Designing a minibinder against a GreA/GreB C-terminal domain protein

The target is a transcription elongation factor GreA/GreB C-terminal domain-containing protein from Cytophagales.

Target sequence: MKPIIKKSDEKAIRFLMENLSASERTKEMGTLQSELMRAEIVEDDKIPETVIQMGSYFEVQEISSKKRLRYSLTFPKQANLAENKLSIFSPIGVALIGFHQGQEFEWNLPAGMRKFKIEKVSQPTLSSAE

Starting binder sequence: GESEEERVHRERLEEAYKITKVAYKRAVEEGDSDEQLFDLLYMLPSNLVSLKEIRELLRKVKAEN

Predicted complex (target, then binder):
Amino acid sequence: MKPIIKKSDEKAIRFLMENLSASERTKEMGTLQSELMRAEIVEDDKIPETVIQMGSYFEVQEISSKKRLRYSLTFPKQANLAENKLSIFSPIGVALIGFHQGQEFEWNLPAGMRKFKIEKVSQPTLSSAE
Amino acid sequence: GESEEERVHRERLEEAYKITKVAYKRAVEEGDSDEQLFDLLYMLPSNLVSLKEIRELLRKVKAEN
């Protein structure tokens, strides 16, 4: 499955990775680089509302346990787990960018293979007048 | 002093410790198994520190509570 990533996000993420020192780089950034290379890059106004982009709120359910994870995807400087804000460079951020509501995926985790479903994706609103 | 590599690693351990504390508190509140908590910690801080370091951080946080 190809991720769908909007042009401005692709540019911003690449800029951040290119400006890291060697000691700041991680294997997850290599994975993210590969995902960006294979992604379908779309104009910003073409990205579907149900696709996880920078700033999206998402809910993911682990299917067997029904455990629900609720986070927003952010750039590293805004990451704060107490506020449920995860960096794009976190393993879950790298795994989810560009994927859509309703999508199921498998992940090899320390306790074994787990299956997840993206249950909800919401986009940030301008000015958050609501 | 401390080299850039040592500083980056120390800062990553500090951030991973903060993440581990929040995740542990939530895991206790939600009745998560140890396996669920390890999986969560892998998904959240693993690109900051190794799995071995995550295990040690969790042991430390459990001992504090």

Every structure and binding outcome described here is computed rather than measured.

Problem. In the starting binder, our first parent, Val8 of helix 1 rests against target Glu24, and Leu44 of helix 2 against target Tyr71, Leu81 and Leu86. What happens on changing valine 8 to serine and leucine 44 to methionine?

Solution. Predicted affinity is lower, so the parent stays. Ser8 only grazes target Ser23, Met44 loses target Leu81, and binder Glu4 and Arg12 lose their hydrogen bonds to the target. Looser packing at either site could be responsible.

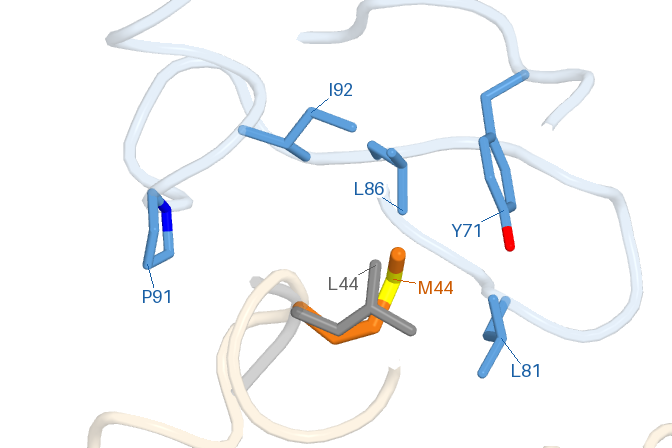
Leucine 44 to methionine, with the old side chain gray, the new one orange, and target residues including Tyr71, Leu81 and Leu86 blue. These views use one predicted model apiece and draw its polar contacts as dashes; only those that persist from model to model count as bonds in the text.

Problem. Binder Lys25 has no steady partner, while loop residue Asn47 touches target Thr26, Glu28 and Pro91 and hydrogen-bonds to the Phe89 backbone. What follows from lysine 25 to arginine with asparagine 47 to serine?

Solution. The pair is expected to hurt and is dropped. Arg25 remains unengaged. Ser47 keeps target Thr26 and hydrogen-bonds to Glu28, but loses Pro91 and Phe89, contacts that probably matter in this parent.

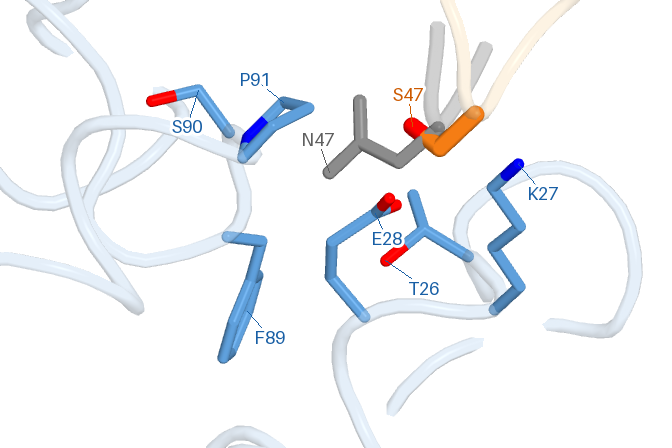
Asparagine 47 to serine, near target Thr26, Glu28, Phe89 and Pro91.

Problem. Gln36, in the binder's second helix, merely brushes target Ser65. How does glutamine 36 to phenylalanine fare?

Solution. This variant is predicted to bind far more tightly and becomes the parent. Phe36 lies against target Lys67, Leu69 and Arg114. Binder Leu40 and Leu51 now reach target Leu69 and Pro110 respectively, although binder Asn47 loses its hydrogen bond. Lysine and arginine have hydrocarbon stems beneath their charged tips, so the ring probably covers a nonpolar patch that glutamine leaves unused.

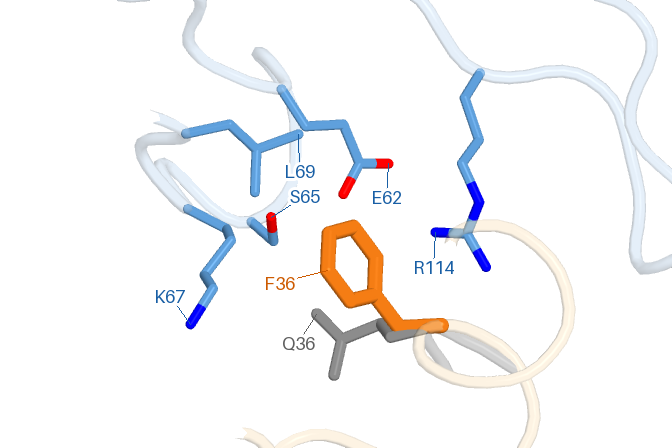
Glutamine 36 to phenylalanine, beside target Ser65, Lys67, Leu69 and Arg114.

Problem. Glu35 in binder helix 2 touches target Ala111, and Leu48 in the following loop has no lasting contact. What about glutamate 35 to aspartate with leucine 48 to aspartate?

Solution. Predicted affinity is higher, and both changes carry forward. Asp35 retains the same contact, while Asp48 meets target Thr26 and hydrogen-bonds to the Lys27 backbone. A short carboxylate is a good acceptor for a backbone amide, making this a plausible source of the gain, though neither change is tested alone.

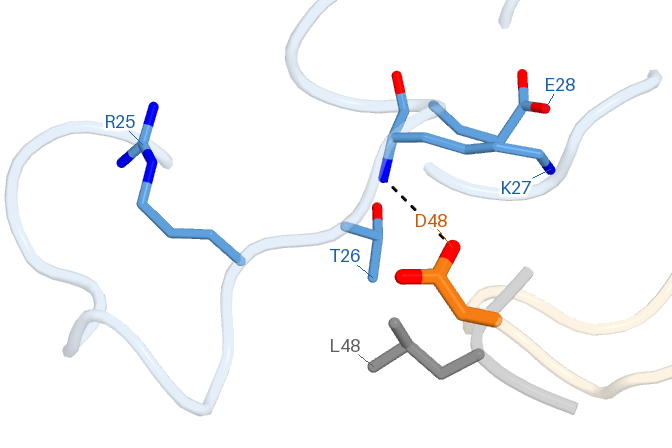
Leucine 48 to aspartate, alongside target Thr26 and Lys27.

Problem. Binder Ile19, in helix 1, leans on target Leu81, and Asp48 holds target Thr26 and Lys27. What do you expect from isoleucine 19 to alanine and aspartate 48 to glycine?

Solution. The variant is a poorer predicted binder and is set aside. Both smaller residues scarcely reach the target, and the bond to its Lys27 disappears. Lost packing, lost hydrogen bonding and a floppier loop may each contribute.

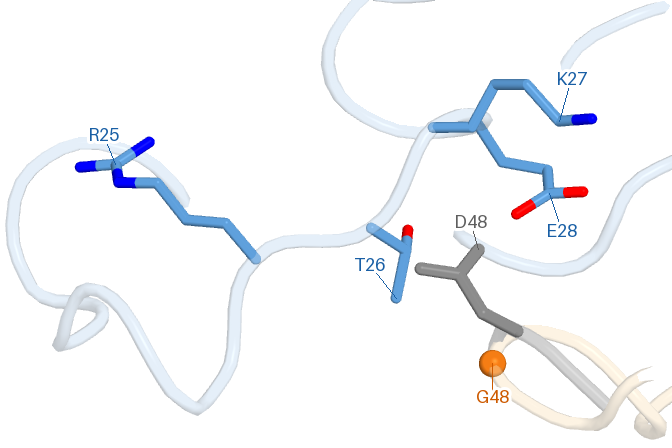
Aspartate 48 to glycine, by target Thr26 and Lys27.

Problem. From binder helix 1, Arg26 hydrogen-bonds to target Asn84 and the backbones of Leu81 and Ala82. Binder Asp35 touches target Ala111. What comes of arginine 26 to tyrosine with aspartate 35 to methionine?

Solution. The combination is predicted to be strongly deleterious, and the parent stands. The binder cannot be placed reliably, so its new contacts are unknown. Tyrosine cannot reproduce arginine's fan of hydrogen-bond donors, which is one possible cause.

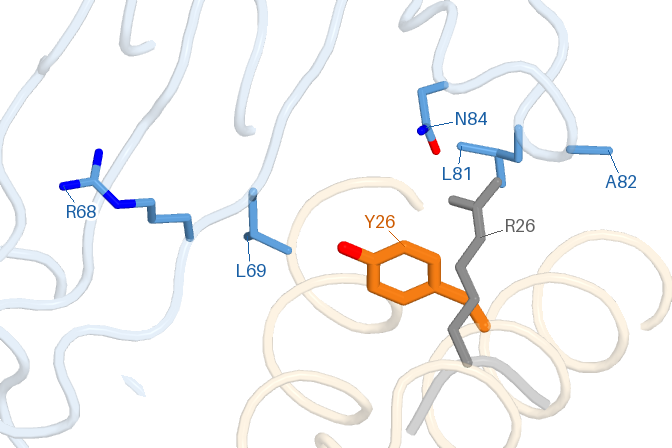
Arginine 26 to tyrosine, with target Leu81, Ala82 and Asn84.

Problem. In this parent, Phe36 contacts target Glu62, Lys67, Leu69 and Arg114, and Leu44 contacts target Tyr71, Leu81 and Leu86. Where do phenylalanine 36 to arginine and leucine 44 to tyrosine lead?

Solution. Predicted affinity is much lower, so neither is kept. Arg36 forms a salt bridge with target Glu62, but leaves Leu69 and Arg114 and sits near the positive Lys67. Tyr44 keeps leucine's partners and adds a hydrogen bond to target Tyr71. The new polar bonds apparently cannot repay the lost packing and the repulsion.

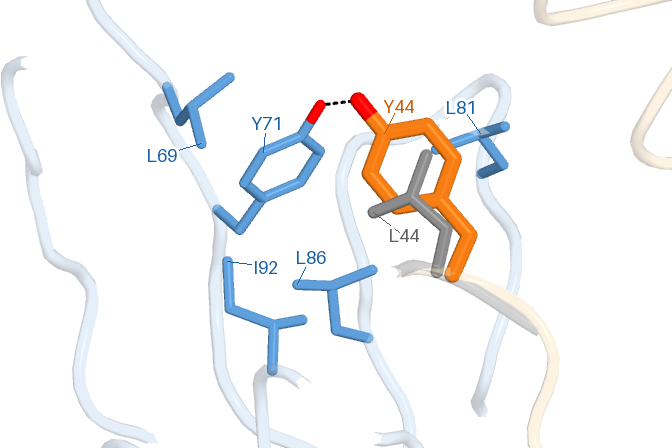
Leucine 44 to tyrosine, among target Tyr71, Leu81 and Leu86.

Problem. Binder Phe36 covers the patch around target Leu69, while Asp48 bonds to the backbone of target Lys27. How about phenylalanine 36 to glutamate and aspartate 48 to leucine?

Solution. This variant is predicted to bind far more weakly and is discarded. Glu36 hardly meets target Lys67 despite their opposite charges, and Leu48 touches target Thr26 without the hydrogen bond. Each site seems to have received chemistry better suited to the other.

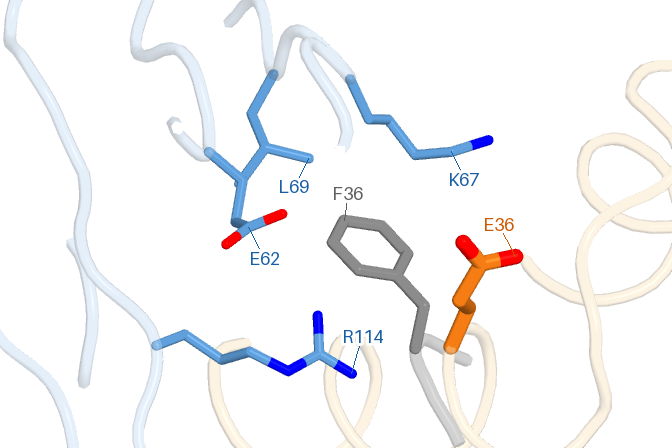
Phenylalanine 36 to glutamate, near target Glu62, Lys67, Leu69 and Arg114.

Problem. Asp32, in the binder's first loop, forms a salt bridge with target Lys67, which binder Phe36 also touches. What is the effect of aspartate 32 to alanine with phenylalanine 36 to methionine?

Solution. Together they are expected to hurt badly, and the parent remains. Ala32 has no stable contact, and Met36 retains only target Arg114. Releasing target Lys67 from both positions probably contributes, as may the thinner coverage of the patch.

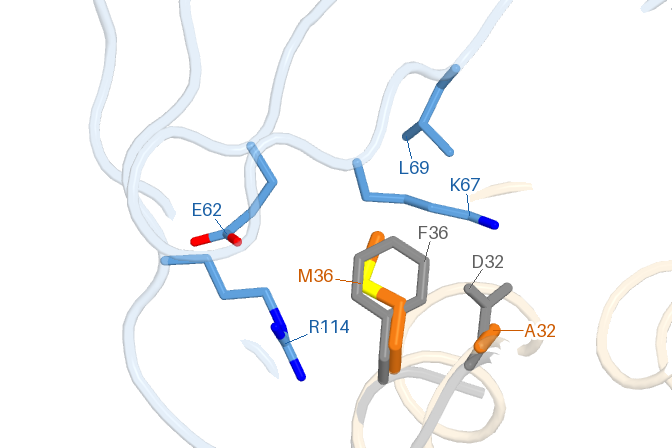
Phenylalanine 36 to methionine and aspartate 32 to alanine, with target Lys67, Leu69 and Arg114.

Problem. Binder Glu5 skims target Ser23. Asp39, in binder helix 2, touches target Leu109 and Ala111, hydrogen-bonds to the Ala111 backbone and forms a salt bridge with Arg114. What do glutamate 5 to alanine and aspartate 39 to glutamate do?

Solution. They give a much poorer predicted binder, which is dropped. Ala5 still skims target Ser23. Glu39 keeps its packing and hydrogen bond but loses the salt bridge, and binder Asp32 and Asp35 lose packing. Side-chain length may matter at position 39 even with charge preserved, although the other change cannot be excluded.

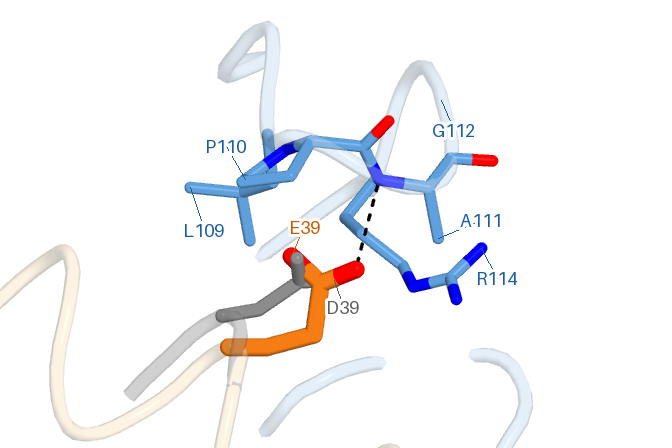
Aspartate 39 to glutamate, beside target Leu109, Ala111 and Arg114.

Problem. Return to binder Arg26, bonded to target Leu81, Ala82 and Asn84, and binder Asp35, against target Ala111. What happens with arginine 26 to leucine and aspartate 35 to tyrosine?

Solution. Predicted affinity is far lower, and the parent is retained. No dependable bound arrangement emerges to explain it. Leucine's side chain cannot make arginine's hydrogen bonds, but both variants lacking Arg26 also replace Asp35, so the causes remain entangled.

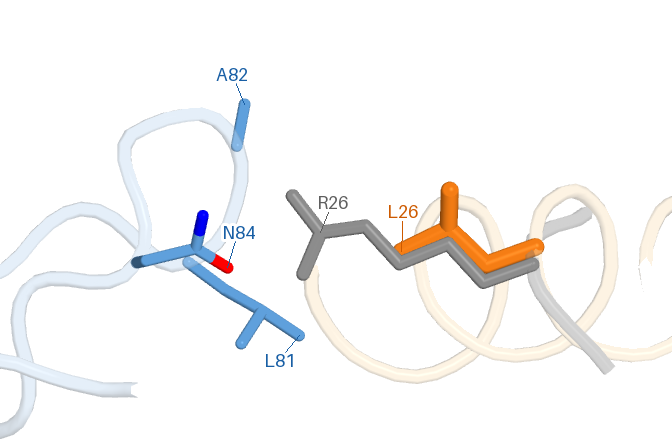
Arginine 26 to leucine, near target Leu81, Ala82 and Asn84.

Problem. Glu30, at the end of binder helix 1, forms a salt bridge with target Lys67. What does glutamate 30 to arginine do?

Solution. The change is predicted to be neutral and is not adopted. A hydrogen bond involving backbone replaces the salt bridge to target Lys67. Perhaps it compensates, or perhaps the bridge adds little while binder Asp32 pairs with the same lysine.

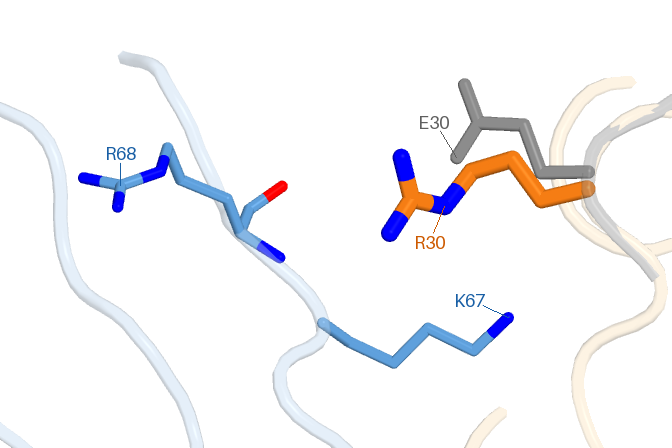
Glutamate 30 to arginine, with target Lys67 and Arg68.

Problem. Near the binder's N terminus, Glu4 hydrogen-bonds to target Ser21 and Ser23 and lies close to the negative Glu24. How does glutamate 4 to alanine turn out?

Solution. Predicted affinity is about the same, so the parent keeps Glu4. Ala4 makes no persistent contact. The lost bonds may be worth little in competition with water, or relief from repulsion may offset them.

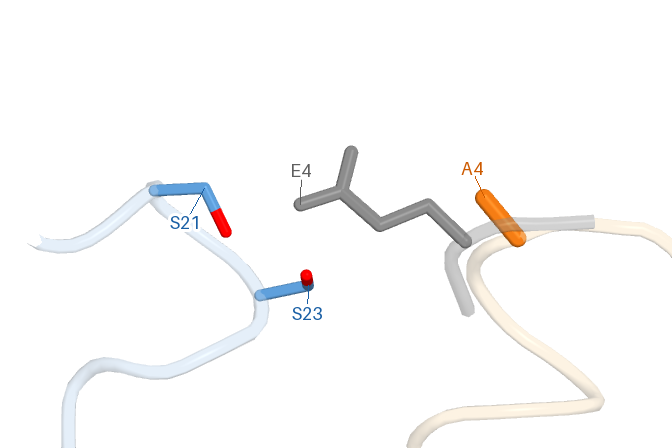
Glutamate 4 to alanine, by target Ser21 and Ser23.

Problem. Binder Asp39 bonds to target Ala111 and Arg114. One helical turn along, Met43 nestles against target Trp107, Leu109 and Phe116, its backbone hydrogen-bonded to that of target Ile92. What follows from aspartate 39 to tryptophan and methionine 43 to phenylalanine?

Solution. The pair is predicted to be highly deleterious and is left behind. Trp39 touches target Trp107, Leu109, Arg114 and Phe116, and Phe43 touches target Pro91, Ile92, Trp107 and Leu109. Yet the hydrogen bonds and salt bridge vanish, suggesting that aromatic bulk cannot substitute for them.

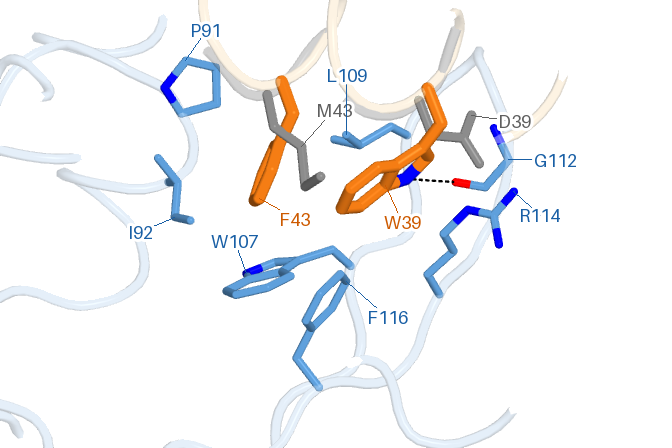
Methionine 43 to phenylalanine and aspartate 39 to tryptophan, amid target Ile92, Trp107, Leu109 and Arg114.

Problem. Val22 in binder helix 1 sits on target Leu81 and Ala82, and binder Asn47 now only grazes target Thr26. What about valine 22 to isoleucine with asparagine 47 to serine?

Solution. This is a better predicted binder and becomes the parent. Ile22 keeps the same partners, and Ser47 brushes target Glu28. Binder Val8 gains contact with target Glu24, and binder Asp35 a backbone hydrogen bond with target Arg114. Isoleucine may fill its site more fully, while Asn47 has less to lose than when first replaced, but the effects cannot be separated.

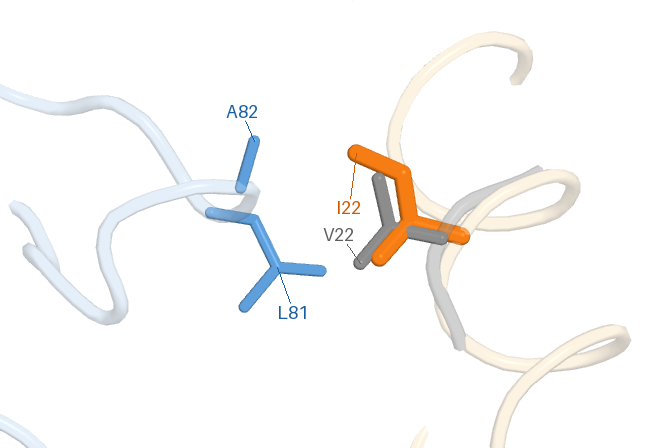
Valine 22 to isoleucine, beside target Leu81 and Ala82.

Problem. Binder Asp39 still holds target Ala111 and Arg114, and Met43 lies among target Ile92, Trp107, Leu109 and Phe116. What do you expect from aspartate 39 to leucine with methionine 43 to phenylalanine?

Solution. The variant is predicted to bind much more weakly and is not kept. The binder shifts, leaving Leu39 in faint contact with target Tyr71 and Phe43 against target Leu81 and Leu86. The original pair probably helps hold helix 2 in register.

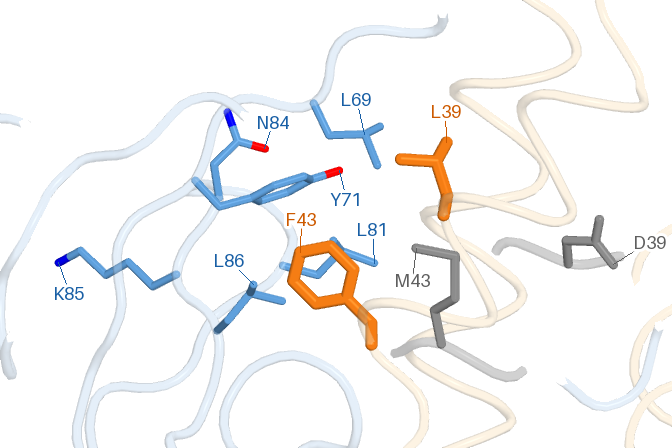
Methionine 43 to phenylalanine and aspartate 39 to leucine, with the parent overlaid on the new pose near target Tyr71, Leu81 and Leu86.

Problem. Binder Phe36 rests on target Lys67, Leu69 and Arg114, and Tyr42, in the same helix, on target Leu109 and Pro110. How do phenylalanine 36 to valine and tyrosine 42 to tryptophan fare?

Solution. Predicted affinity is essentially unchanged, and the parent stays. Val36 keeps only target Lys67, while Trp42 adds target Pro91 and Trp107 to tyrosine's partners. A gain at one site may balance a loss at the other, so the ring at position 36 is apparently not indispensable.

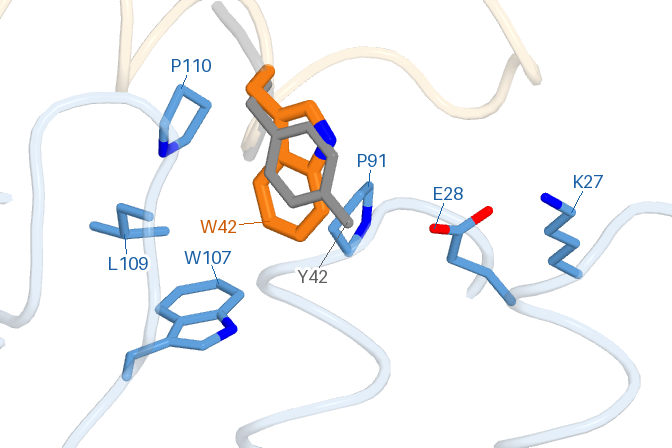
Tyrosine 42 to tryptophan, with target Pro91, Trp107, Leu109 and Pro110.

The best design overall carries valine 22 to isoleucine, glutamate 35 to aspartate, glutamine 36 to phenylalanine, asparagine 47 to serine and leucine 48 to aspartate. Its interface is confidently modelled, and its predicted affinity is far higher than that of the starting binder.

Final binder sequence: GESEEERVHRERLEEAYKITKIAYKRAVEEGDSDDFLFDLLYMLPSSDVSLKEIRELLRKVKAEN

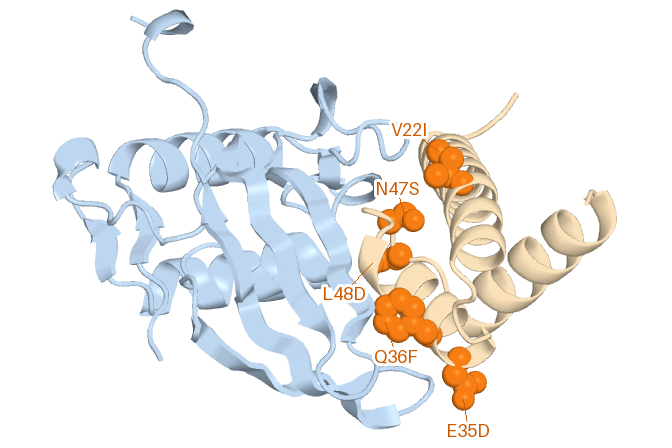
The whole final complex, with the target pale blue, the binder pale orange and side chains that differ from the start as orange spheres.

What, then, does this target want? The predictions favor a largely nonpolar face on binder helix 2. Phenylalanine at 36, over target Leu69, Lys67 and Arg114, gives the clearest gain. Methionine at 43 meets target Trp107, Leu109 and Phe116, leucine at 44 meets target Tyr71, Leu81 and Leu86, and an aromatic residue at 42 covers target Pro110. On helix 1, branched hydrophobic residues at 19 and 22 cover target Leu81.

Around that face, the predictions favor well-placed polar groups: arginine at 26 for the target loop around Ala82, and aspartates at 32, 39 and 48 for target Lys67, Arg114 and the Lys27 backbone, respectively. Binder positions 4 and 30 appear tolerant. The predictions disfavor charge at 36, replacing the aspartate at 39 even with glutamate, phenylalanine at 43, and giving up the hydrogen bonds at 26 or 48, though each of these warnings rests on paired changes.